The target was a PDZ domain-containing protein from Asteroidea.

Target sequence: MEECENDPRTRTLDVTLQGGAPWGFSVKGGSEHRCPLTIARIEPGGKASQSGALQVDDIILSINSVECEAHTEAIQLVKGSPDTLQLIIQRFVGPSVHLSGC

Starting minibinder sequence: PKLSKEEAIKLIREIIRAAKEGNFEVAEELLYYLFYYGMGMEELKEVYFELSEKEQKDFLKTLKEMEDYSPAFIGREEELMKVIKSQ

Predicted complex (target, then binder):
């Protein structure tokens, strides 16, 4: 029995930031908190902001081609990316569905 | 809204204190405020030089330590060190 009644429209996007840390975004949530790993803040004028490719509430699916659900894993993967940072994110583009919060 | 130099000095002292007390959640939020709303790196350089030598060392140590608590802080200590060294 398939249960797919809560399937909001989403897009999966490939984002690459250049120039090295700091990247200018923060993250909330993660599997430690039983919720999605999510972009929380984007620093005005920072690299993430200047790229225009990330938005608050984007769900992080992978960092540098490594699937990532935990906040602590995200930290380690970002630390391992001194020059470029590649993210795969999921973004809601249809009617908003508020996921349970962290 | 930008912080004044005096407000930034007070904030940095609070960040250092929170980290020393193990209140990393508080330190994290105050650091977000400093970097995302408070001032740019050139202004922060000026504030840094008004701190005592001990406060300077404590702040740099705190910035490095906080890299383990959020991706937002990775590279911040290095960024500050670059502007400090550049005159």
């Amino acid at each position: 029995m398939e249960e797919c009644e809560n399937d909001p429209r989403t897009r999966t996007l490939d984002v690459t930031l250049q120039g090295g840390a700091p990247w200018g975004f923060s993250v909330k949530g993660g599997s430690e908190h039983r919720c999605p790993l999510t972009i929380a803040r984007i620093e005005p004028g920072g690299k993430a902001s200047q790229s225009g490719a990330l938005q608050v509430d984007d769900i992080i699916l992978s960092i540098n081609s490594v699937e990532c659900e935990a906040h602590t894993e995200a930290i380690q993967l970002v630390k391992g990316s001194p020059d470029t940072l590649q993210l795969i994110i999921q973004r809601f583009v249809g009617p908003s569905v508020h996921l349970s919060g962290c | 809204p930008k912080l004044s130099k005096e407000e930034a000095i007070k904030l940095i002292r609070e960040i250092i204190r929170a980290a020393k007390e193990g209140n990393f959640e508080v330190a994290e939020e105050l650091l977000y405020y400093l970097f995302y709303y408070g001032m740019g790196m050139e202004e922060l350089k000026e504030v840094y030089f008004e701190l005592s030598e001990k406060e300077q060392k404590d702040f740099l140590k705190t910035l490095k330590e906080m890299e383990d608590y959020s991706p937002a802080f990775i590279g911040r200590e290095e960024e500050l060190m670059k502007v400090i060294k550049s005159q």

All structures here were computed, and the binding outcomes are predictions drawn from those models rather than measurements.

The first step was E79K, in the binder's fifth helix, where the glutamate lay against target P22. The predicted effect on affinity was detrimental. Lysine still reached P22, so the contacts did not explain the loss, though the charge reversal may have mattered. The starting design remained the parent sequence.

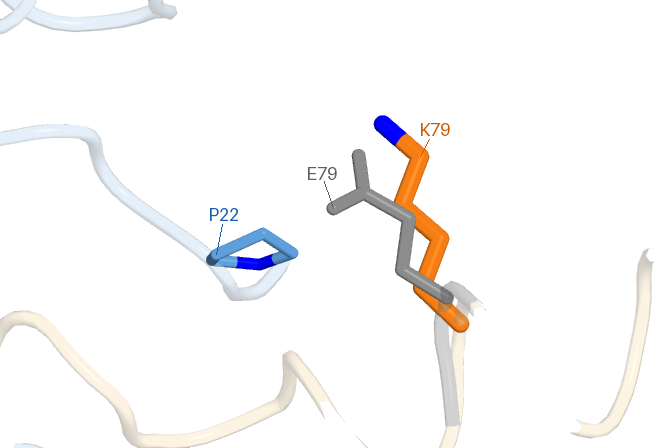
E79K beside target P22, with the old side chain in gray, the new one in orange and target residues in blue. Dashes in these pictures mark polar contacts in a single prediction; the text counts only contacts that most of the models share.

Next came E29D and Y32N in the binder's second helix. E29 had formed a salt bridge with target R41, and Y32 had rested on target S26 and R41. Swapping in the pair was predicted to leave an equally good binder. D29 had no steady partner and N32 only grazed S26, suggesting that neither original contact was essential. Neither mutation was kept.

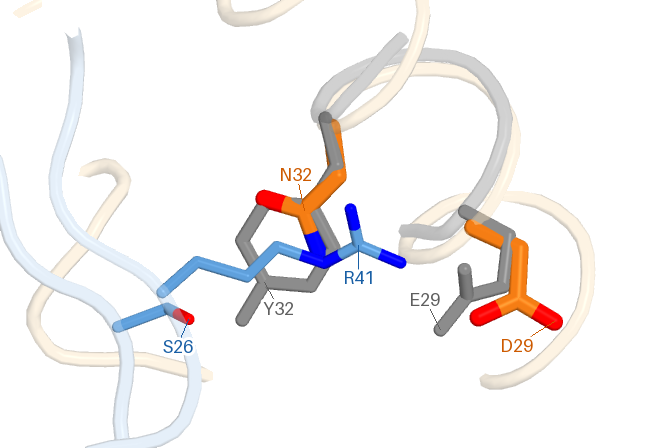
Y32N and E29D with target S26 and R41.

S70M changed a binder loop serine that had only brushed target S26, H71 and I75. Predicted binding went down. Methionine settled against target S26, V27 and H71, the binder's Y69 gained a backbone hydrogen bond to H71, and its P71 reached target F25, while its I74 lost target I75. The larger side chain may have shifted the loop unfavorably despite the added contacts, and it was dropped.

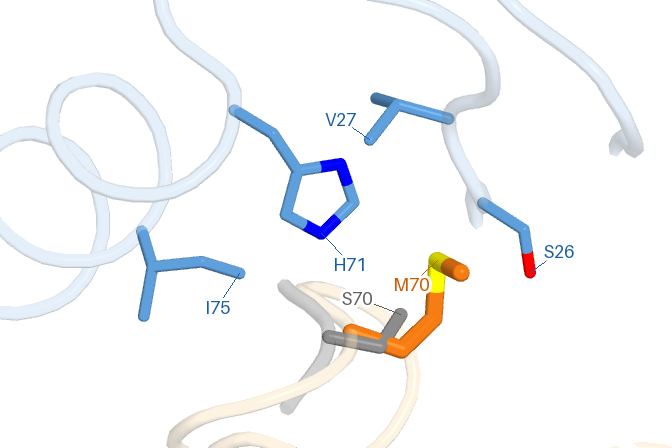
S70M with target S26, V27, H71 and I75.

E79M returned to the binder glutamate beside target P22. In the model, it rendered the binder less sticky toward the target and was rejected. Methionine kept the P22 contact, as lysine had. Since neutral and positive replacements both fell short, the negative charge may have been useful here, although no salt bridge showed it.

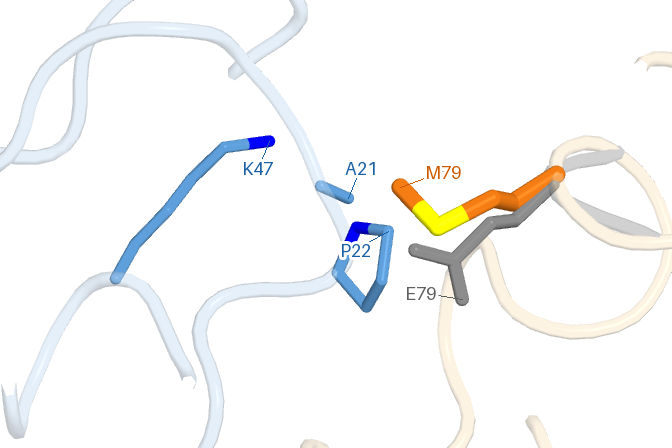
E79M with target A21, P22 and K47.

Y36E and R76F were made together. Binder Y36, in the second helix, had hydrogen-bonded to the backbone of target F25 and lain against R41, I42 and E43. Binder R76, in the fifth, had touched target P22 and formed a salt bridge with E43. The computed effect on affinity was harmful. E36 paired with R41, binder E29 lost that partner, and F76 only skimmed P22. A new hydrogen bond from binder Y32 to target S26 apparently could not cover the losses. Neither mutation could be blamed alone, and both were discarded.

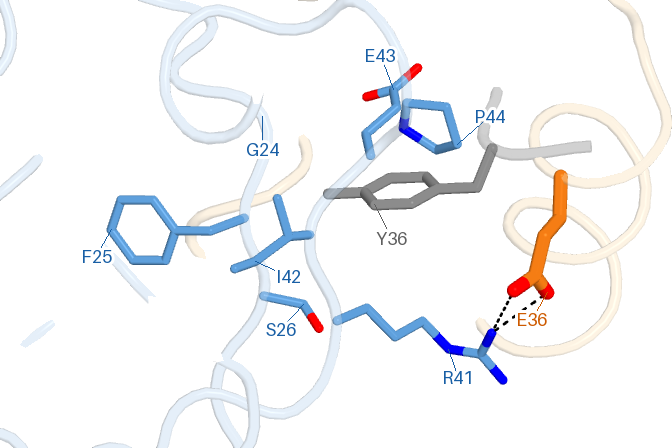
Y36E with target G24 to S26 and R41 to P44.

Y69W enlarged a residue in the binder's fourth helix that had made only faint contact with target H71 and I75. Swapping in tryptophan was expected to leave a much weaker binder. As with S70M, a backbone hydrogen bond to target H71 appeared, binder P71 reached target F25, and binder I74 lost target I75. The bulky ring may have forced a similar loop shift, and the parent sequence kept its tyrosine.

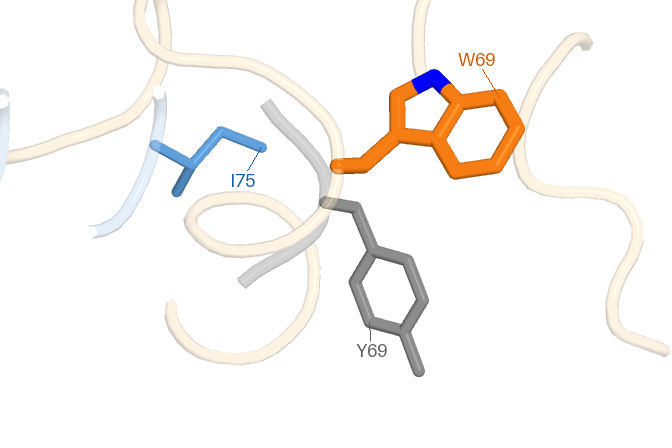
Y69W with target I75.

The next step combined E67W and E79D. Binder E67, in the fourth helix, had grazed target I75 and K79, and binder E79 had rested on target P22. Predicted binding fell sharply. The complex could not be modeled with confidence, so there were no reliable contacts to interpret and no way to divide the loss between the mutations. Both were dropped.

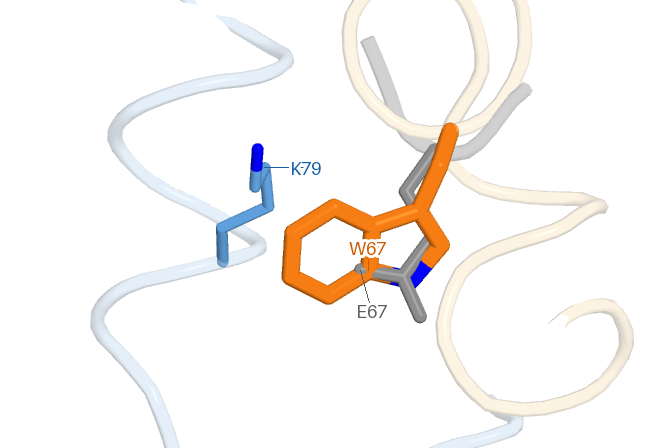
E67W with target K79.

P71I altered the binder loop proline that sat on target V27, I75 and V78. In the model, it made the binder stickier toward the target. Isoleucine kept those contacts and extended to target F25 and A74, although binder I74 lost target I75. The branched hydrocarbon probably filled the nonpolar pocket between the target's strand and helix more completely than proline had. This design became the parent sequence.

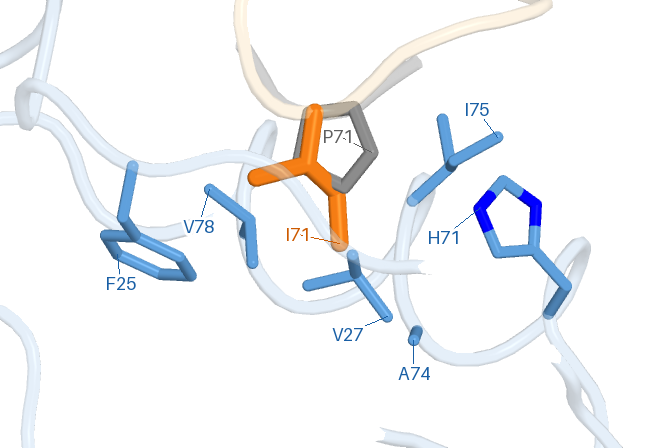
P71I among target F25, V27, H71, A74, I75 and V78.

Y32E and I71Y followed, replacing the binder tyrosine on target S26 and R41 and the isoleucine in that pocket. The predicted effect on affinity was strongly detrimental. E32 hydrogen-bonded to S26 and formed a salt bridge with R41, while Y71 added contact with target H71 and hydrogen bonds to the backbone of H71 and I75. Crowding or the cost of burying a hydroxyl may have outweighed these gains, but the mutations were not separated. Neither was kept.

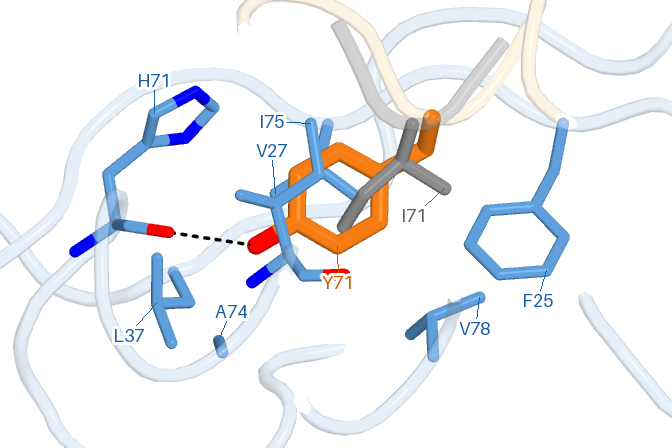
I71Y among target F25, V27, L37, H71, A74, I75 and V78.

Y32D and I71F replaced the same binder residues, Y32 on target S26 and R41 and I71 in the pocket. Swapping them in was predicted to leave a weaker binder. D32 paired with R41, F71 touched the pocket residues plus target H71, and binder D68 gained a hydrogen bond to target Q76. An aromatic ring may have been too large even without a hydroxyl, though the acid at position 32 was also a possible cause. The parent sequence stood.

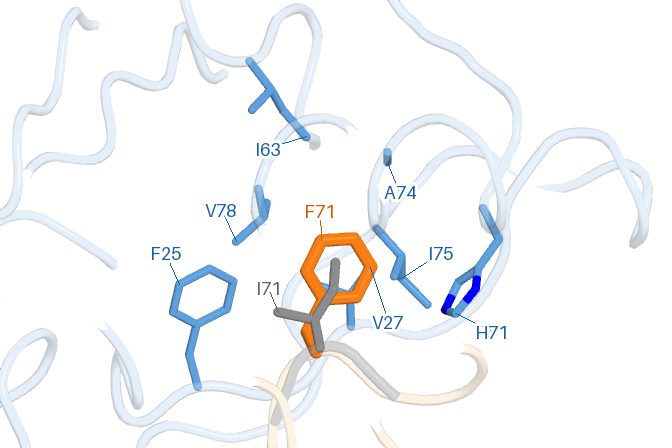
I71F among target F25, V27, I63, H71, A74, I75 and V78.

E29D was then made alone, shortening the binder acid paired with target R41. Predicted binding stayed put. This time aspartate held the salt bridge, suggesting that the flexible arginine could meet an acid of either length. The mutation was not carried forward.

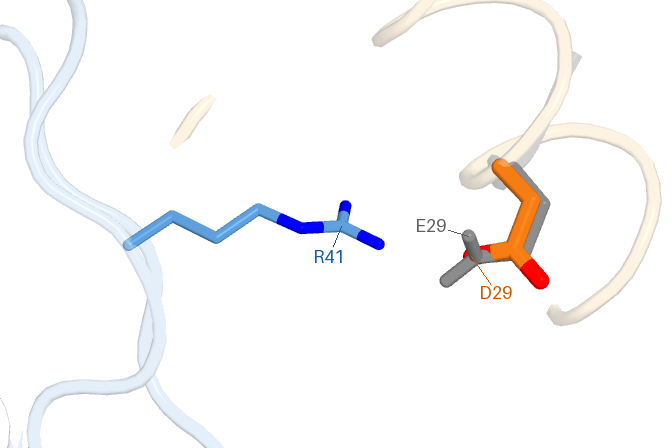
E29D with target R41.

Y32A and R76M removed the binder's ring from target S26 and R41 and its arginine from target P22 and E43. In the model, the pair rendered the binder stickier. A32 only brushed R41 and E43, and M76 kept P22 without the salt bridge. Binder Y37 reached target P44, and binder E28 paired with R41, though close to the like charge of E43. Alanine may have let the second helix settle differently, and methionine may have suited the nonpolar proline. Neither could be credited alone, and both entered the parent sequence.

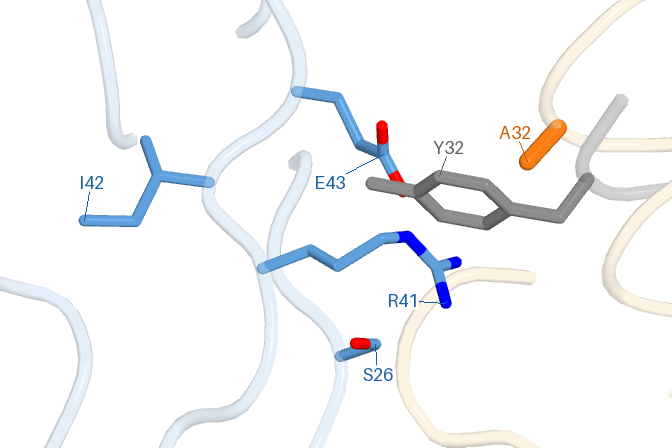
Y32A with target S26, R41, I42 and E43.

D68S was paired with I71F. Binder D68, in the fourth helix, had formed a salt bridge with target K79, and binder I71 had filled the pocket. The modeled effect on affinity was unfavorable. S68 only skimmed target I75 and K79, and F71 again added target H71. Binder A72 lost its packing with target S26, while binder Y36 gained target G24. The missing salt bridge, the ring or both could have been responsible, and both mutations were dropped.

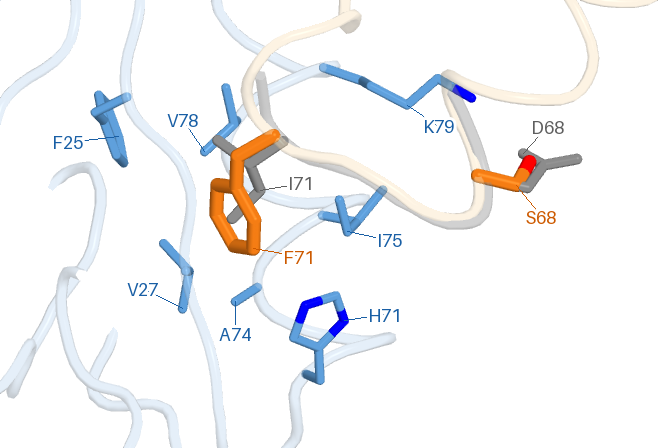
I71F and D68S with target F25, V27, H71, A74, I75, V78 and K79.

E67D and S70A trimmed binder residues at the edge of the interface, where E67 had grazed target I75 and K79, and S70 had grazed I75. Swapping them in was expected to leave binding about as strong. Those light contacts persisted, and binder E28 no longer sat close to target E43. A shorter acid and a small nonpolar residue seemed tolerable, but neither was adopted.

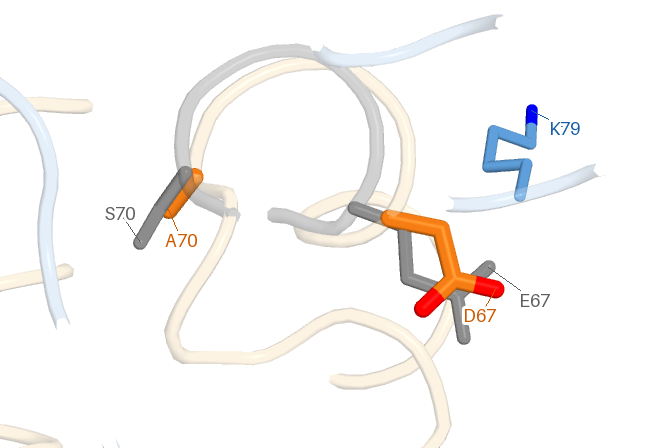
E67D and S70A with target K79.

E28Q and I74F came next. Binder E28, in the second helix, had paired with target R41 near E43, and the binder's loop residue I74 had lain along target I75, V78 and K79. Predicted binding dropped steeply. Q28 only brushed target S26 and R41, F74 exchanged I75 for target A21 and P82, and binder Y36 lost a contact with target P44. Losing the salt bridge and sliding off I75 were both plausible causes, so neither was singled out. The parent sequence was unchanged.

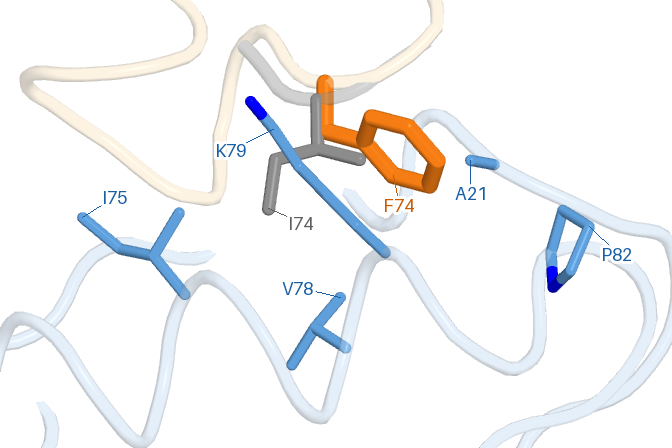
I74F with target A21, I75, V78, K79 and P82.

A72E changed the binder loop alanine that had touched target S26 and shared a backbone hydrogen bond with target F25. In the model, it made the binder stickier toward the target. Glutamate lay against target F25, S26 and E43 and formed a salt bridge with R41. Binder Y37 gained a hydrogen bond to E43, binder E28 was no longer close to E43, and binder Y36 lost P44. The new bonds probably outweighed E72's own proximity to the negative E43. The mutation joined the parent sequence.

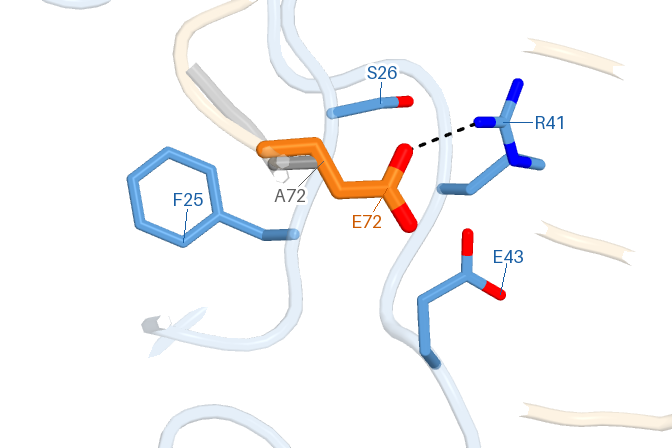
A72E with target F25, S26, R41 and E43.

Y37F and I74T were tried together. Binder Y37, in the second helix, had hydrogen-bonded to target E43 and rested on P44, while binder I74 had covered target I75, V78 and K79. The predicted effect on affinity was negative. F37 kept P44 but had no hydroxyl for E43, and the smaller, more polar T74 lost I75. Either loss could have accounted for the result, and neither mutation was retained.

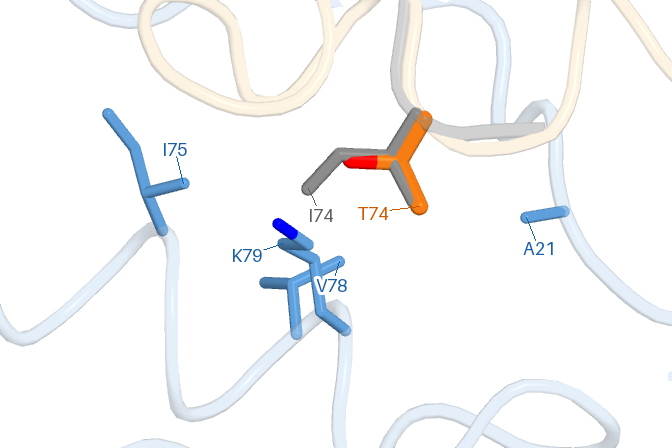
I74T with target A21, I75, V78 and K79.

E67F replaced the binder glutamate that grazed target I75 and K79. Swapping in phenylalanine was predicted to leave a far weaker binder, and it was rejected. The contacts stayed just as faint and did not explain the drop. Given the earlier results with tryptophan and aspartate, both in paired mutations, this position may have preferred an acid near K79 to a poorly buried ring.

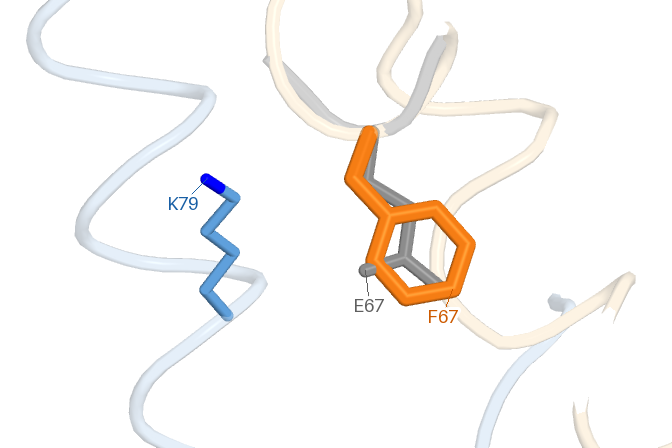
E67F with target K79.

Y69M replaced the binder tyrosine that lightly touched target H71 and I75. Predicted binding held steady, and methionine made the same slight contacts. The position apparently did not need a ring, although it had not accommodated the bulk of tryptophan. The parent sequence stayed as it was.

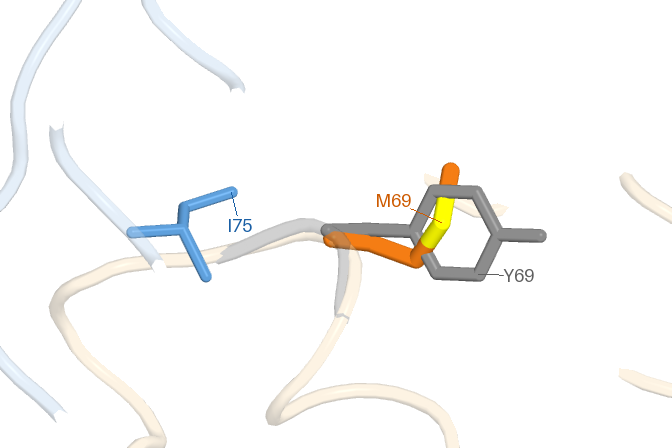
Y69M with target I75.

The best design carried Y32A, P71I, A72E and R76M. It was predicted to bind far better than the starting design, with a confidently modeled interface.

Final sequence: PKLSKEEAIKLIREIIRAAKEGNFEVAEELLAYLFYYGMGMEELKEVYFELSEKEQKDFLKTLKEMEDYSIEFIGMEEELMKVIKSQ

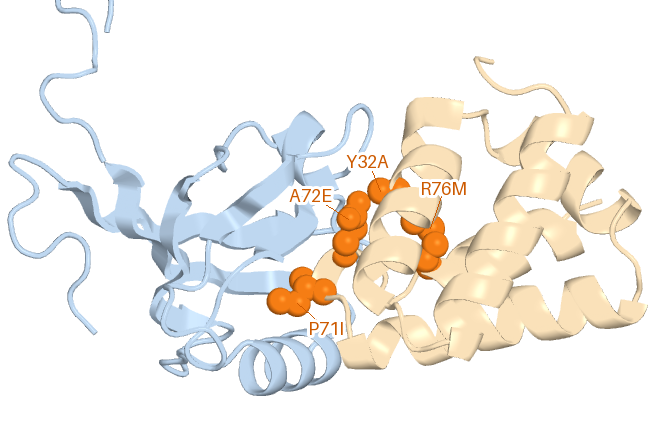
The final complex, with the target in pale blue, the binder in pale orange and the side chains that differ from the start as orange spheres.

The predictions favored a binder loop with a branched aliphatic residue at position 71, filling the pocket of target F25, V27, A74, I75 and V78. They also favored glutamate at binder position 72, which reached target R41. Each of these gains came from a single mutation. Every design with an aromatic residue at 71 fared worse, though always alongside another mutation.

Around that loop, the favored binder kept I74 along target I75, V78 and K79, D68 paired with target K79, Y36 against target E43, and Y37 hydrogen-bonded to E43 and resting on P44. The support for these came only from paired mutations, as did that for a small residue at binder position 32, methionine at 76 against target P22, and an acid at 28. Glutamate at binder position 79, also beside P22, was preferred to lysine or methionine.

The predictions argued against added bulk at the edge of the interface, particularly an aromatic ring at binder position 67, tryptophan at 69 and methionine at 70. Extra contacts often accompanied weaker predicted binding, so the models favored a well-fitted pocket residue and suitably placed acids over simply touching more of the target.